# Building a nanobody interface on a helical face of a VWFA domain

The site poses a mixed chemical problem. Much of it is a helix that shows greasy patches and acidic side chains almost side by side, with more acid in a nearby loop. A binder has to cover the grease with well-fitting side chains and still give the charged and polar groups suitable partners. The target is a VWFA domain-containing protein from Sphingomonadaceae, and the binder is a nanobody, a single antibody domain that makes contact mainly through three loops, CDR1 to CDR3.

Everything here is computed, not measured: a structure prediction model's score for the interface, rather than an assay, decides how each candidate fares.

Target sequence: MNTITLTPETITEYDFVIGLDASGSMASPSTRYPGKTRWQEAQETIFGLASILGQYDTDGIDIVVFGGSVEVHEGVTADKVASIFQARSPRGSTPLAEAIQKIDALNGDGKKAVALIFTDGEPDDRAAAEAAIVSAAGKLEKDEDFTILFVQIGDDAGAAKFLAHLDDGLTSAKFDIVDTISAAEADKLEPIDLINKAIND

Starting binder: QVQLVESGGGLVQAGGSLRLSCAASGITISDFYLGWYRQAPGKERELVAGITAILGRSYYADSVKGRFTISRDNAKNTVYLQMNSLKPEDTAVYYCAAIELYGPLNMYWGQGTQVTVSS

Predicted complex (target, then binder):
């Protein structure tokens, strides 16, 4: 079994993008954070991740916020993550297909890329989201050049089933670039180990 | 009036230990993401360690992982950084930060404490 084991030295060969679901359902109560919303749960997790991942990508990381509209924030440092959350409130639709398209558009410059997409629900258009993933995979020369890890916030069974479908059911894609994990399981992993999990599936 | 006051810095020989403390007033740290940052001359401020408010999960820069430990004592409204096996490369001004990530954006910093590690 061929397993890639990232070290602090080799992880610098990667670019990181965070996708952040800002749809209306993210205002719902967190199942893991008593008295907090899913939006607030994502905020703590993403701040911690951005702080560590930003040490590997000294240009900062890219953050794509999708809820109603899709906003791209390039080169974000950990100390600026809070301002992104303050400038948005969770509302509106879940334009996952457009978010994936913008994440894919950020890839380049010969580095491998990992996108971590935090979401609590199903997208507006499931077929469009699938097509965006298939298209992104179709552009790749190598399987390892782009990975999408979906991190599910909350415990919605329909969302879990949809994300599992994206992980295992896109048989028309040139490569299997999707992995999934729950937020609870992701929190048990160090950031480098979470990335290792994503790229080795 | 919010204040974060660092203490415990100083001069130490390589291989030694220091414990930094950051006492907060004007906020209740239990609701905050807490961090230790450092800035060496001519370099940008960098994260050393952070600890989340709700689950208490700790994050560490690779350069300090295994040597430094962040902890909090909410009853004393204080966050700590235990620094063991210190190296000359750890020489910097160390800053405590309290970061309100949800609700109104507030980010509070201490004035810093100097840590100097001699070879």
């Amino acid at each position: 079994m061929n397993t890639i084991t990232l070290t602090p030295e080799t992880i610098t060969e990667y670019d990181f993008v965070i996708g952040l679901d800002a749809s209306g359902s993210m205002a719902s109560p967190s199942t893991r954070y008593p008295g907090k919303t899913r939006w607030q749960e994502a905020q703590e997790t993403i701040f911690g991740l951005a702080s560590i991942l930003g040490q590997y990508d000294t240009d900062g990381i890219d953050i794509v916020v999708f809820g109603g509209s899709v906003e791209v924030h390039e080169g974000v440092t950990a100390d600026k993550v809070a301002s992104i959350f303050q400038a948005r409130s969770p509302r509106g639709s879940t334009p996952l297909a457009e978010a994936i398209q913008k994440i894919d558009a950020l890839n380049g410059d010969g580095k491998k890329a990992v996108a971590l997409i935090f979401t609590d629900g199903e997208p507006d258009d499931r077929a469009a989201a699938e097509a965006a993933i298939v298209s992104a995979a179709g552009k790749l020369e190598k399987d390892e050049d782009f990975t999408i890890l979906f991190v599910q916030i909350g415990d919605d069974a329909g969302a879990a089933k949809f994300l599992a479908h994206l992980d295992d059911g896109l048989t028309s894609a040139k490569f299997d670039i999707v992995d999934t994990i729950s937020a609870a399981e992701a929190d048990k992993l160090e950031p480098i180990d979470l990335i290792n999990k994503a790229i080795n599936d | 009036q919010v204040q974060l006051v660092e203490s415990g810095g100083g001069l130490v020989q390589a291989g030694g230990s220091l414990r930094l403390s950051c006492a907060a007033s004007g906020i209740t740290i239990s609701d905050f993401y807490l961090g230790w940052y450092r800035q060496a001359p001519g370099k940008e401020r960098e994260l050393v360690a952070g600890i989340t408010a709700i689950l208490g999960r700790s994050y560490y820069a690779d350069s300090v992982k295994g040597r430094f430990t962040i902890s909090r004592d909410n009853a004393k409204n204080t966050v700590y950084l235990q620094m063991n096996s210190l190296k000359p490369e750890d020489t910097a001004v160390y800053y405590c930060a309290a970061i309100e990530l949800y609700g109104p954006l507030n980010m509070y910093w201490g004035q810093g404490t100097q840590v100097t590690v001699s070879s």

Residues are numbered sequentially along each chain as shown. On the target, Phe47, Gly48, Ile52 and Pro191 form the greasy part of the site, while Glu41, Glu44, Asp187 and Glu190 supply the acid. In the starting binder, Tyr33 of CDR1 covers target Phe47 and Gly48, Tyr59 of CDR2 covers target Gly48, Ile52 and Pro191, and Arg57 of CDR2 pairs with target Asp187. This design is the first lead, and each candidate below is a change to whichever design leads at that point.

## 1. T52E/L55V/R57P

T52E/L55V/R57P likely makes the binder, relative to the current lead, a much looser one. All three mutations fall in CDR2. In the lead, binder Thr52 rests against target Glu44, Leu55 against target Tyr33, and Arg57 forms a salt bridge with target Asp187 as well as side-chain hydrogen bonds to the backbone of target Asp187 and Leu189. The model finds no trustworthy placement for the new side chains. A plausible reason is charge: Pro57 cannot replace the arginine's positive charge, and Glu52 brings a negative one towards target Glu44. The three effects cannot be separated, and the starting design stays in the lead.

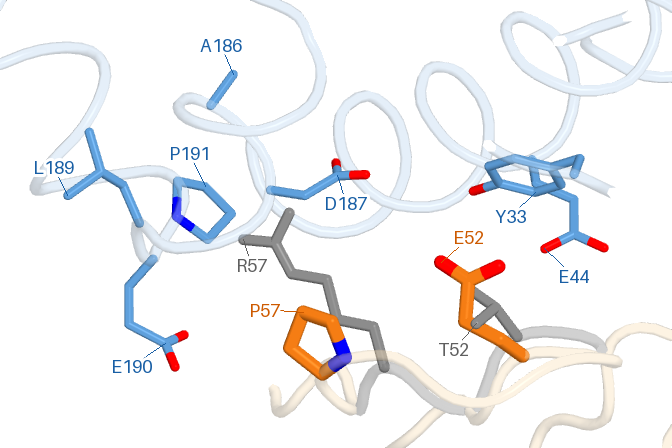
R57P and T52E laid onto the earlier design's pose, with the old side chains in gray, the new ones in orange and target residues including Glu44, Asp187 and Leu189 in blue. Dashes in these pictures mark polar contacts in a single prediction; the discussion ignores those that don't recur across predictions.

## 2. L55F/R57L/Y102L

All told, the L55F/R57L/Y102L variant is predicted to bind the target far more weakly than the lead. Binder Arg57 is replaced again, this time by a greasy leucine, and Tyr102 of CDR3 changes too. That tyrosine lies across target Lys36, Gln40, Gln43 and Glu44 and hydrogen-bonds to Glu44. Once more the predicted pose is too uncertain to read new contacts from. Leucine has neither the charge to pair with target Asp187 nor a polar group to hydrogen-bond, which probably contributes, though the share of each mutation is unknown. The lead is unchanged.

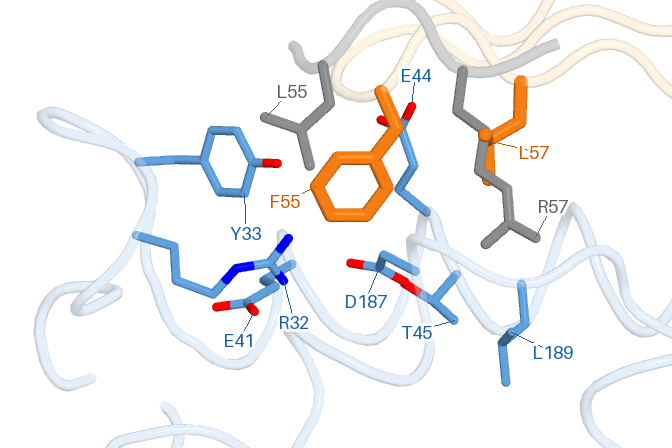
L55F and R57L, drawn with target residues including Tyr33, Glu44, Asp187 and Leu189.

## 3. I54L/L101A/Y102F

With I54L/L101A/Y102F in place, the binder is expected to underperform the current lead, by a clear margin. Binder Ile54 in CDR2 touches target Tyr33, Lys36 and Glu44. Leu101 in CDR3 packs against target Glu44 and Phe47, and its backbone hydrogen-bonds to target Gln43. The prediction is again too unsure to show what the replacements do. The likeliest weakness is size, since alanine offers much less greasy surface than leucine beside target Phe47, but this candidate does not isolate it. The starting design still leads.

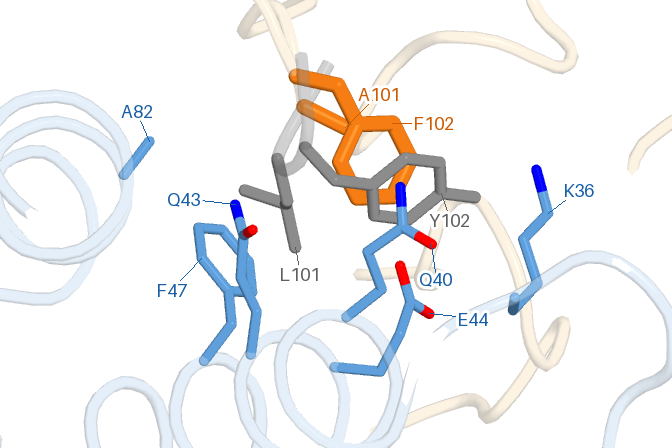
Y102F and L101A, drawn with target residues including Gln40, Gln43, Glu44 and Phe47.

## 4. L101V

If the current lead is edited by L101V, it is predicted to bind the target less strongly, a plain drop. This is a single mutation with a readable pose. Binder Leu101 packs on target Glu44 and Phe47 and makes a backbone hydrogen bond to target Gln43. Val101 loses all of these, and its backbone bonds to target Gln86 instead. Further away, binder Arg57 loses its hydrogen bond to the backbone of target Asp187, and binder Asp62 loses its contact with target Tyr56. Valine is shorter than leucine, so it probably fills the space beside Phe47 less well. The lead stands.

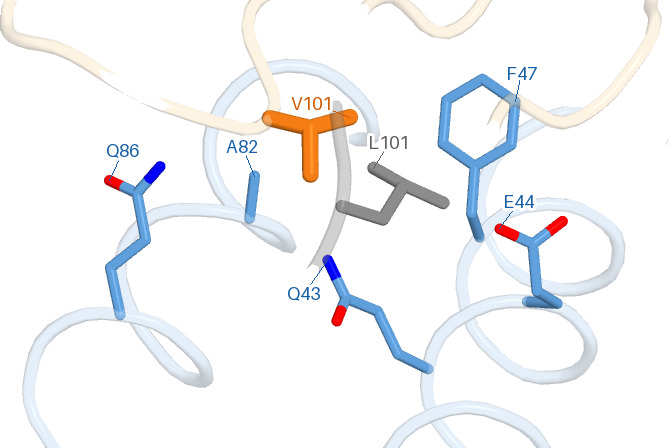
L101V, drawn with target Gln43, Glu44, Phe47, Ala82 and Gln86.

## 5. I54F

I54F on the target: a probable improvement, and a large one. Binder Ile54 packs on target Tyr33, Lys36 and Glu44. Phe54 keeps all three, extends to target Gln40 and Glu41, and adds a backbone hydrogen bond to Glu44. Its neighbor, binder Leu55, also gains contacts with target Glu44 and Thr45. The broader aromatic ring presumably covers more of this surface than isoleucine can. As the only mutation here, I54F earns the credit by itself, and the design carrying it becomes the current lead.

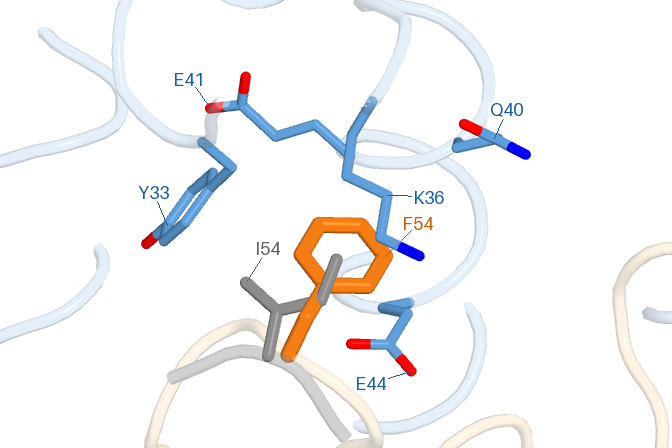
I54F, drawn with target Tyr33, Lys36, Gln40, Glu41 and Glu44.

## 6. A53V/Y102F

The A53V/Y102F variant is set against the new lead, and its predicted binding to the target is found to be far inferior. Binder Val53 keeps the backbone hydrogen bond that Ala53 makes to target Glu44 and adds some packing there. Phe102 still covers target Gln40 and Gln43 but loses both the packing on Glu44 and the hydrogen bond to it, as expected of a side chain without a hydroxyl. Binder Phe54 also gives up target Gln40 and Glu41, and Tyr33 gives up Gly48. These losses fit the result, but they do not show which mutation is responsible. The I54F design stays in the lead.

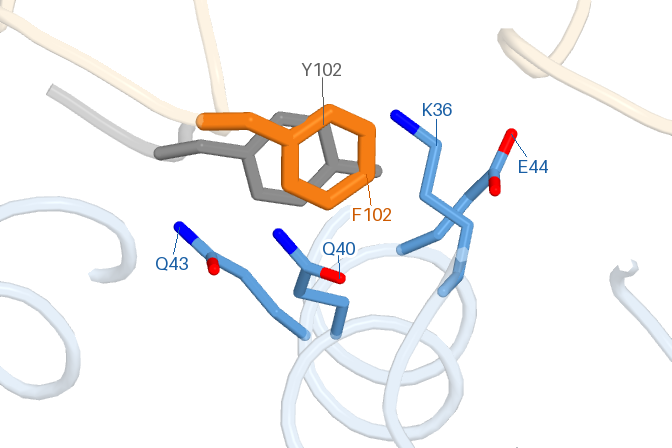
Y102F, drawn with target Lys36, Gln40, Gln43 and Glu44.

## 7. Y33N/T52N

Y33N/T52N likely makes the binder, relative to the current lead, a much looser one. Binder Tyr33 covers target Phe47 and Gly48, whereas Asn33 reaches only Phe47. Asn52 does gain something, a side-chain hydrogen bond to the backbone of target Glu44. Elsewhere, binder Tyr59 loses target Pro191, Asp62 loses its packing on target Tyr56, and Leu101 trades target Glu44 for Ala82. The probable cost is the aromatic ring at position 33, for which a small polar side chain is a poor substitute against Phe47. The pairing leaves that unproven, and the lead does not change.

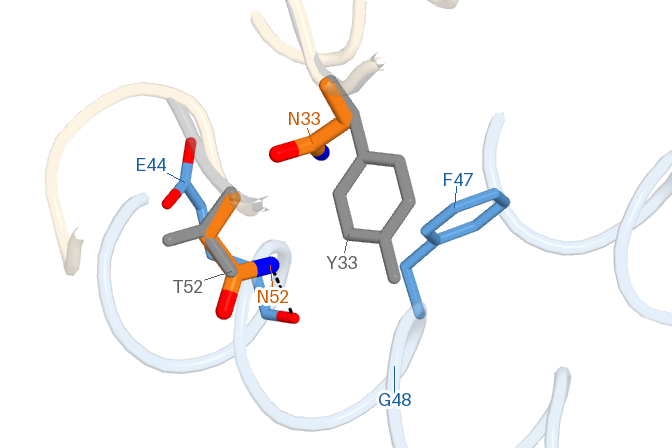
Y33N and T52N, drawn with target Glu44, Phe47 and Gly48.

## 8. Y59H

All told, the Y59H variant is predicted to bind the target far more weakly. Binder Tyr59 lies on target Gly48, Ile52 and Pro191, a largely greasy patch. With histidine there, the model no longer commits to a pose, so the new contacts are unknown. Histidine's ring is smaller and more polar than tyrosine's, which probably suits this patch less well. Because nothing else changes, the predicted loss belongs to this position alone. The I54F design remains in the lead.

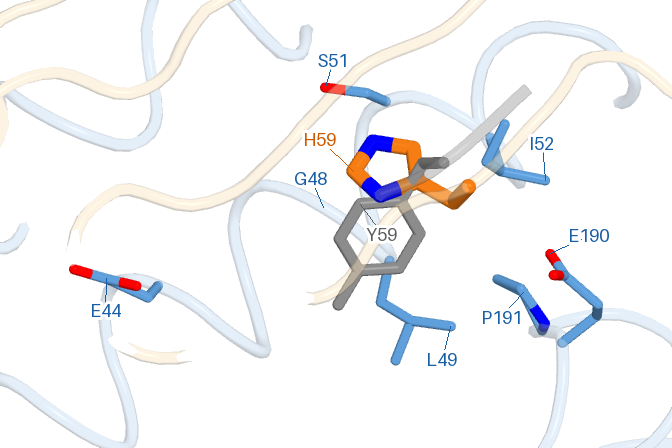
Y59H, drawn with target residues including Gly48, Ile52 and Pro191.

## 9. T52I/Y59E/Y102S

With T52I/Y59E/Y102S in place, the binder is expected to underperform the current lead by a wide margin. The mutations touch three contact points: binder Thr52 on target Glu44, Tyr59 on the Gly48, Ile52 and Pro191 patch, and Tyr102 over target Gln40, Gln43 and Glu44. No dependable pose emerges. Glutamate at 59 would set a negative charge against greasy target residues, a likely source of trouble, although the other two mutations may contribute. The lead is kept.

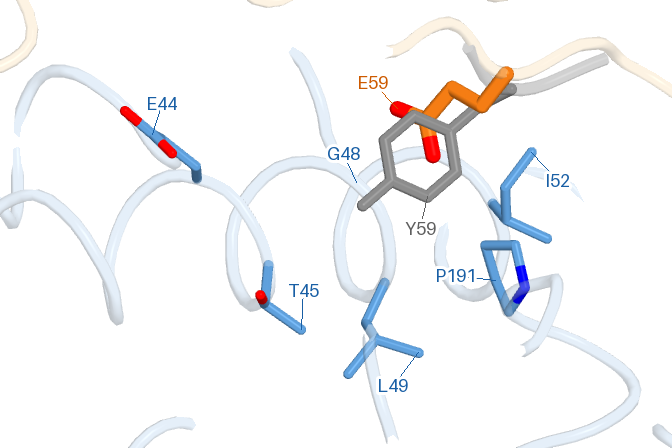
Y59E, drawn with target residues including Gly48, Leu49, Ile52 and Pro191.

## 10. Y33H/G103V/L105Y

If the current lead is edited by Y33H/G103V/L105Y, it is predicted to bind the target much less strongly. Binder Tyr33 sits on target Phe47 and Gly48. In CDR3, the backbones of binder Gly103 and Leu105 both hydrogen-bond to target Gln86, and the Leu105 side chain packs on target Ala82, Ser83 and Gln86. The altered interface cannot be modelled with confidence. Valine and tyrosine both add bulk where CDR3 meets the target, which may disturb the fit, but three changes at once allow no firmer reading. The lead holds.

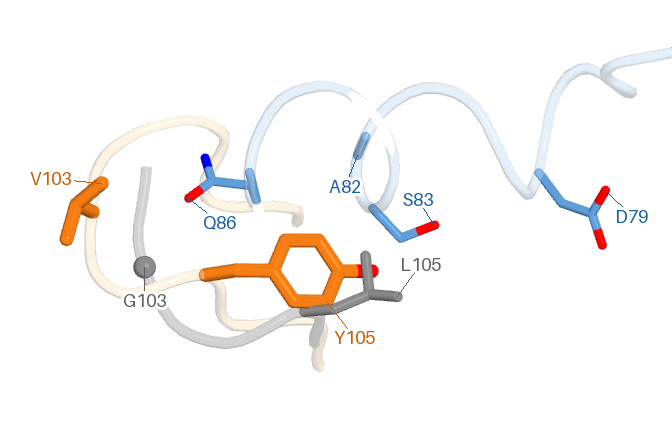
L105Y and G103V, drawn with target Asp79, Ala82, Ser83 and Gln86.

## 11. F54P/G103E

F54P/G103E on the target: a probable impairment, and a severe one. Binder Phe54 spans target Tyr33, Lys36, Gln40, Glu41 and Glu44, while the backbone of binder Gly103 hydrogen-bonds to target Gln86. The prediction offers no reliable pose for either replacement. Proline has no aromatic ring, so it probably gives up much of the surface that Phe54 covers. Glu103 adds both bulk and charge, and its share of the loss cannot be told apart. The I54F design still leads.

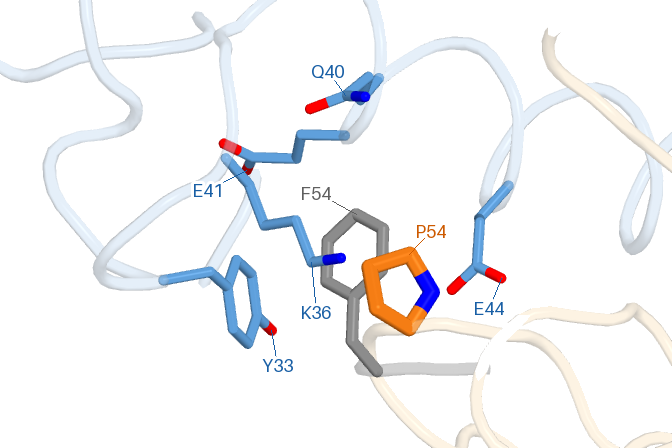
F54P laid onto the earlier design's pose, drawn with target Tyr33, Lys36, Gln40, Glu41 and Glu44.

## 12. Y33D/G103A

The Y33D/G103A variant is set against the current lead, and its predicted binding to the target is found to be far inferior. Binder Tyr33 again gives up its place on target Phe47 and Gly48, and Gly103 gains only a methyl group. The pose is again too uncertain to interpret. Aspartate swaps an aromatic ring for a small, charged group facing a greasy phenylalanine, which is the likelier problem, though G103A is not ruled out. The lead is unchanged.

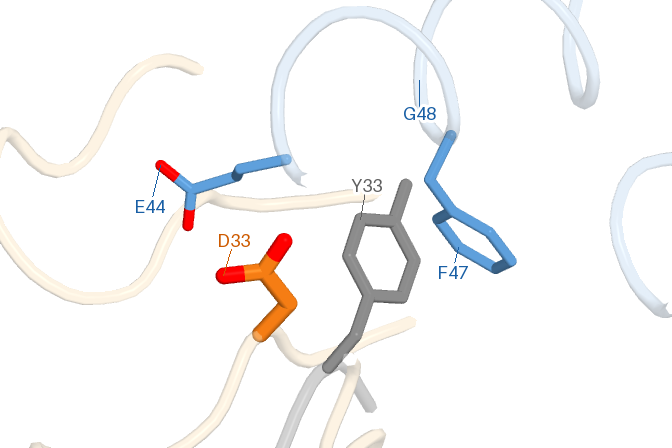
Y33D, drawn with target Glu44, Phe47 and Gly48.

## 13. L55G/Y102F

L55G/Y102F likely makes the binder, relative to the current lead, a tighter one, by a clear margin. Binder Leu55 packs on target Tyr33, Glu44 and Thr45, and Gly55 keeps only a faint contact with Tyr33. Phe102 retains the tyrosine's packing on target Gln40, Gln43 and Glu44 but not its hydrogen bond to Glu44. Binder Lys65 now packs on target Glu190, though their salt bridge is gone. On balance the contacts shrink, so they do not explain the gain, and neither mutation can claim it. The design with both becomes the current lead.

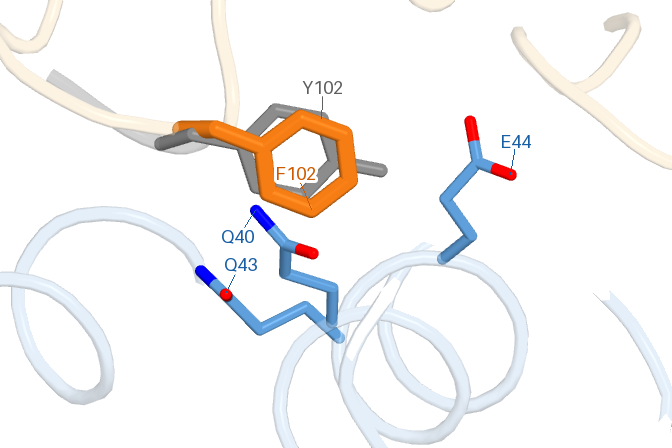
Y102F, drawn with target Gln40, Gln43 and Glu44.

## 14. A53V/L105G/M107F

All told, the A53V/L105G/M107F variant is predicted to bind the target more strongly than the lead, again by a clear margin. Binder Val53 keeps the backbone hydrogen bond to target Glu44. Gly105 gives up the leucine's packing on target Ala82 and Ser83 and hardly meets Gln86. Position 107 has no steady target contact before or after. Elsewhere, the backbone of binder Gly55 gains a hydrogen bond to target Glu44, while that of Leu101 loses its bond to Gln43. These contacts do not account for the improvement, and the credit cannot be divided. This design takes the lead.

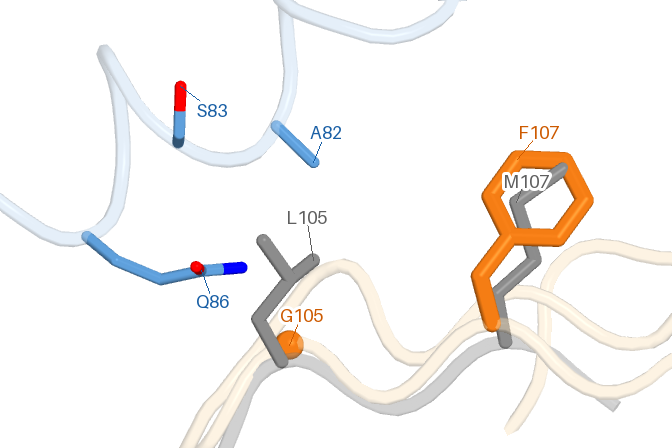
L105G and M107F, drawn with target Ala82, Ser83 and Gln86.

## 15. P104V

With P104V in place, the binder is expected to match the current lead. Binder Pro104 in CDR3 only grazes target Gln86, and Val104 does the same. Exchanging one modest greasy side chain for another at the rim probably changes little, because so little depends on it. The lead stays as it is.

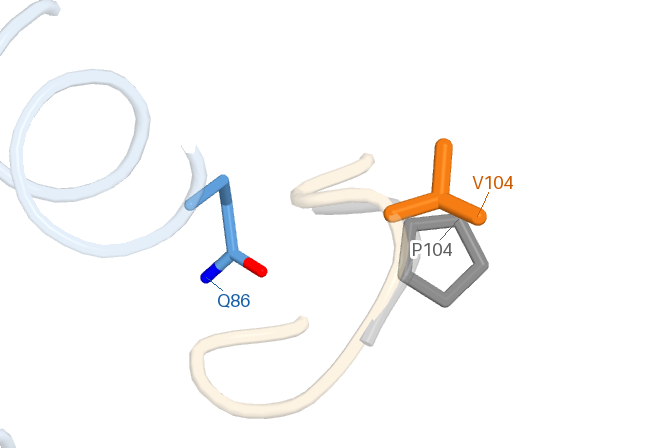
P104V, drawn with target Gln86.

## The final design

The best design overall is the one from the fourteenth candidate. It carries A53V, I54F, L55G, Y102F, L105G and M107F, and is predicted to be far better than the starting binder.

Final binder: QVQLVESGGGLVQAGGSLRLSCAASGITISDFYLGWYRQAPGKERELVAGITVFGGRSYYADSVKGRFTISRDNAKNTVYLQMNSLKPEDTAVYYCAAIELFGPGNFYWGQGTQVTVSS

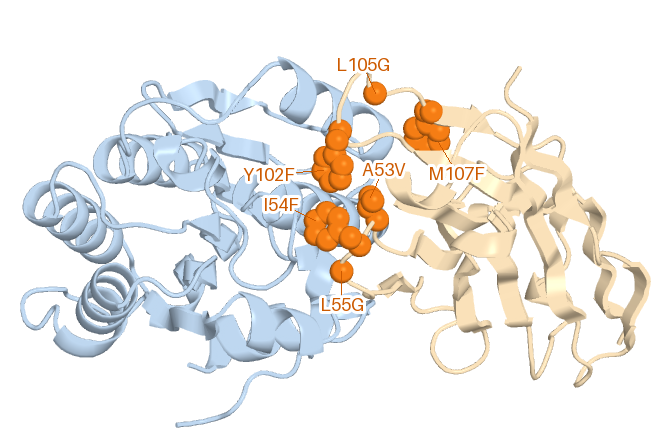
The whole final complex, with the target in pale blue, the binder in pale orange and the side chains that differ from the start as orange spheres.

## What this target wants from a binder

The predictions favor broad, greasy or aromatic side chains over the helix. The clearest case is position 54, where phenylalanine alone brings a large gain across target Tyr33, Lys36, Gln40, Glu41 and Glu44. Position 59 favors tyrosine on target Gly48, Ile52 and Pro191: histidine alone is costly, and glutamate fails in company. Position 101 favors leucine against target Phe47, since valine alone is worse.

Other lessons are less certain. Tyrosine at 33 looks valuable beside target Phe47, as asparagine, histidine and aspartate all appear in losing candidates, but never alone. Arginine at 57 looks worth keeping for its hydrogen bonds to the backbone of target Asp187 and Leu189; proline and leucine there were tested only alongside other changes. Glycine at 103 and threonine at 52 carry the same caveat.

Positions 53 and 102 depend on their surroundings. A53V and Y102F lose heavily together in one lead, yet both belong to the final design. Glycine at 55 and 105 also arrives in winning combinations, so more contact is not always predicted to be better.

The predictions advise against small, polar or charged replacements on the greasy patch, and against giving up the arginine that faces the acidic loop.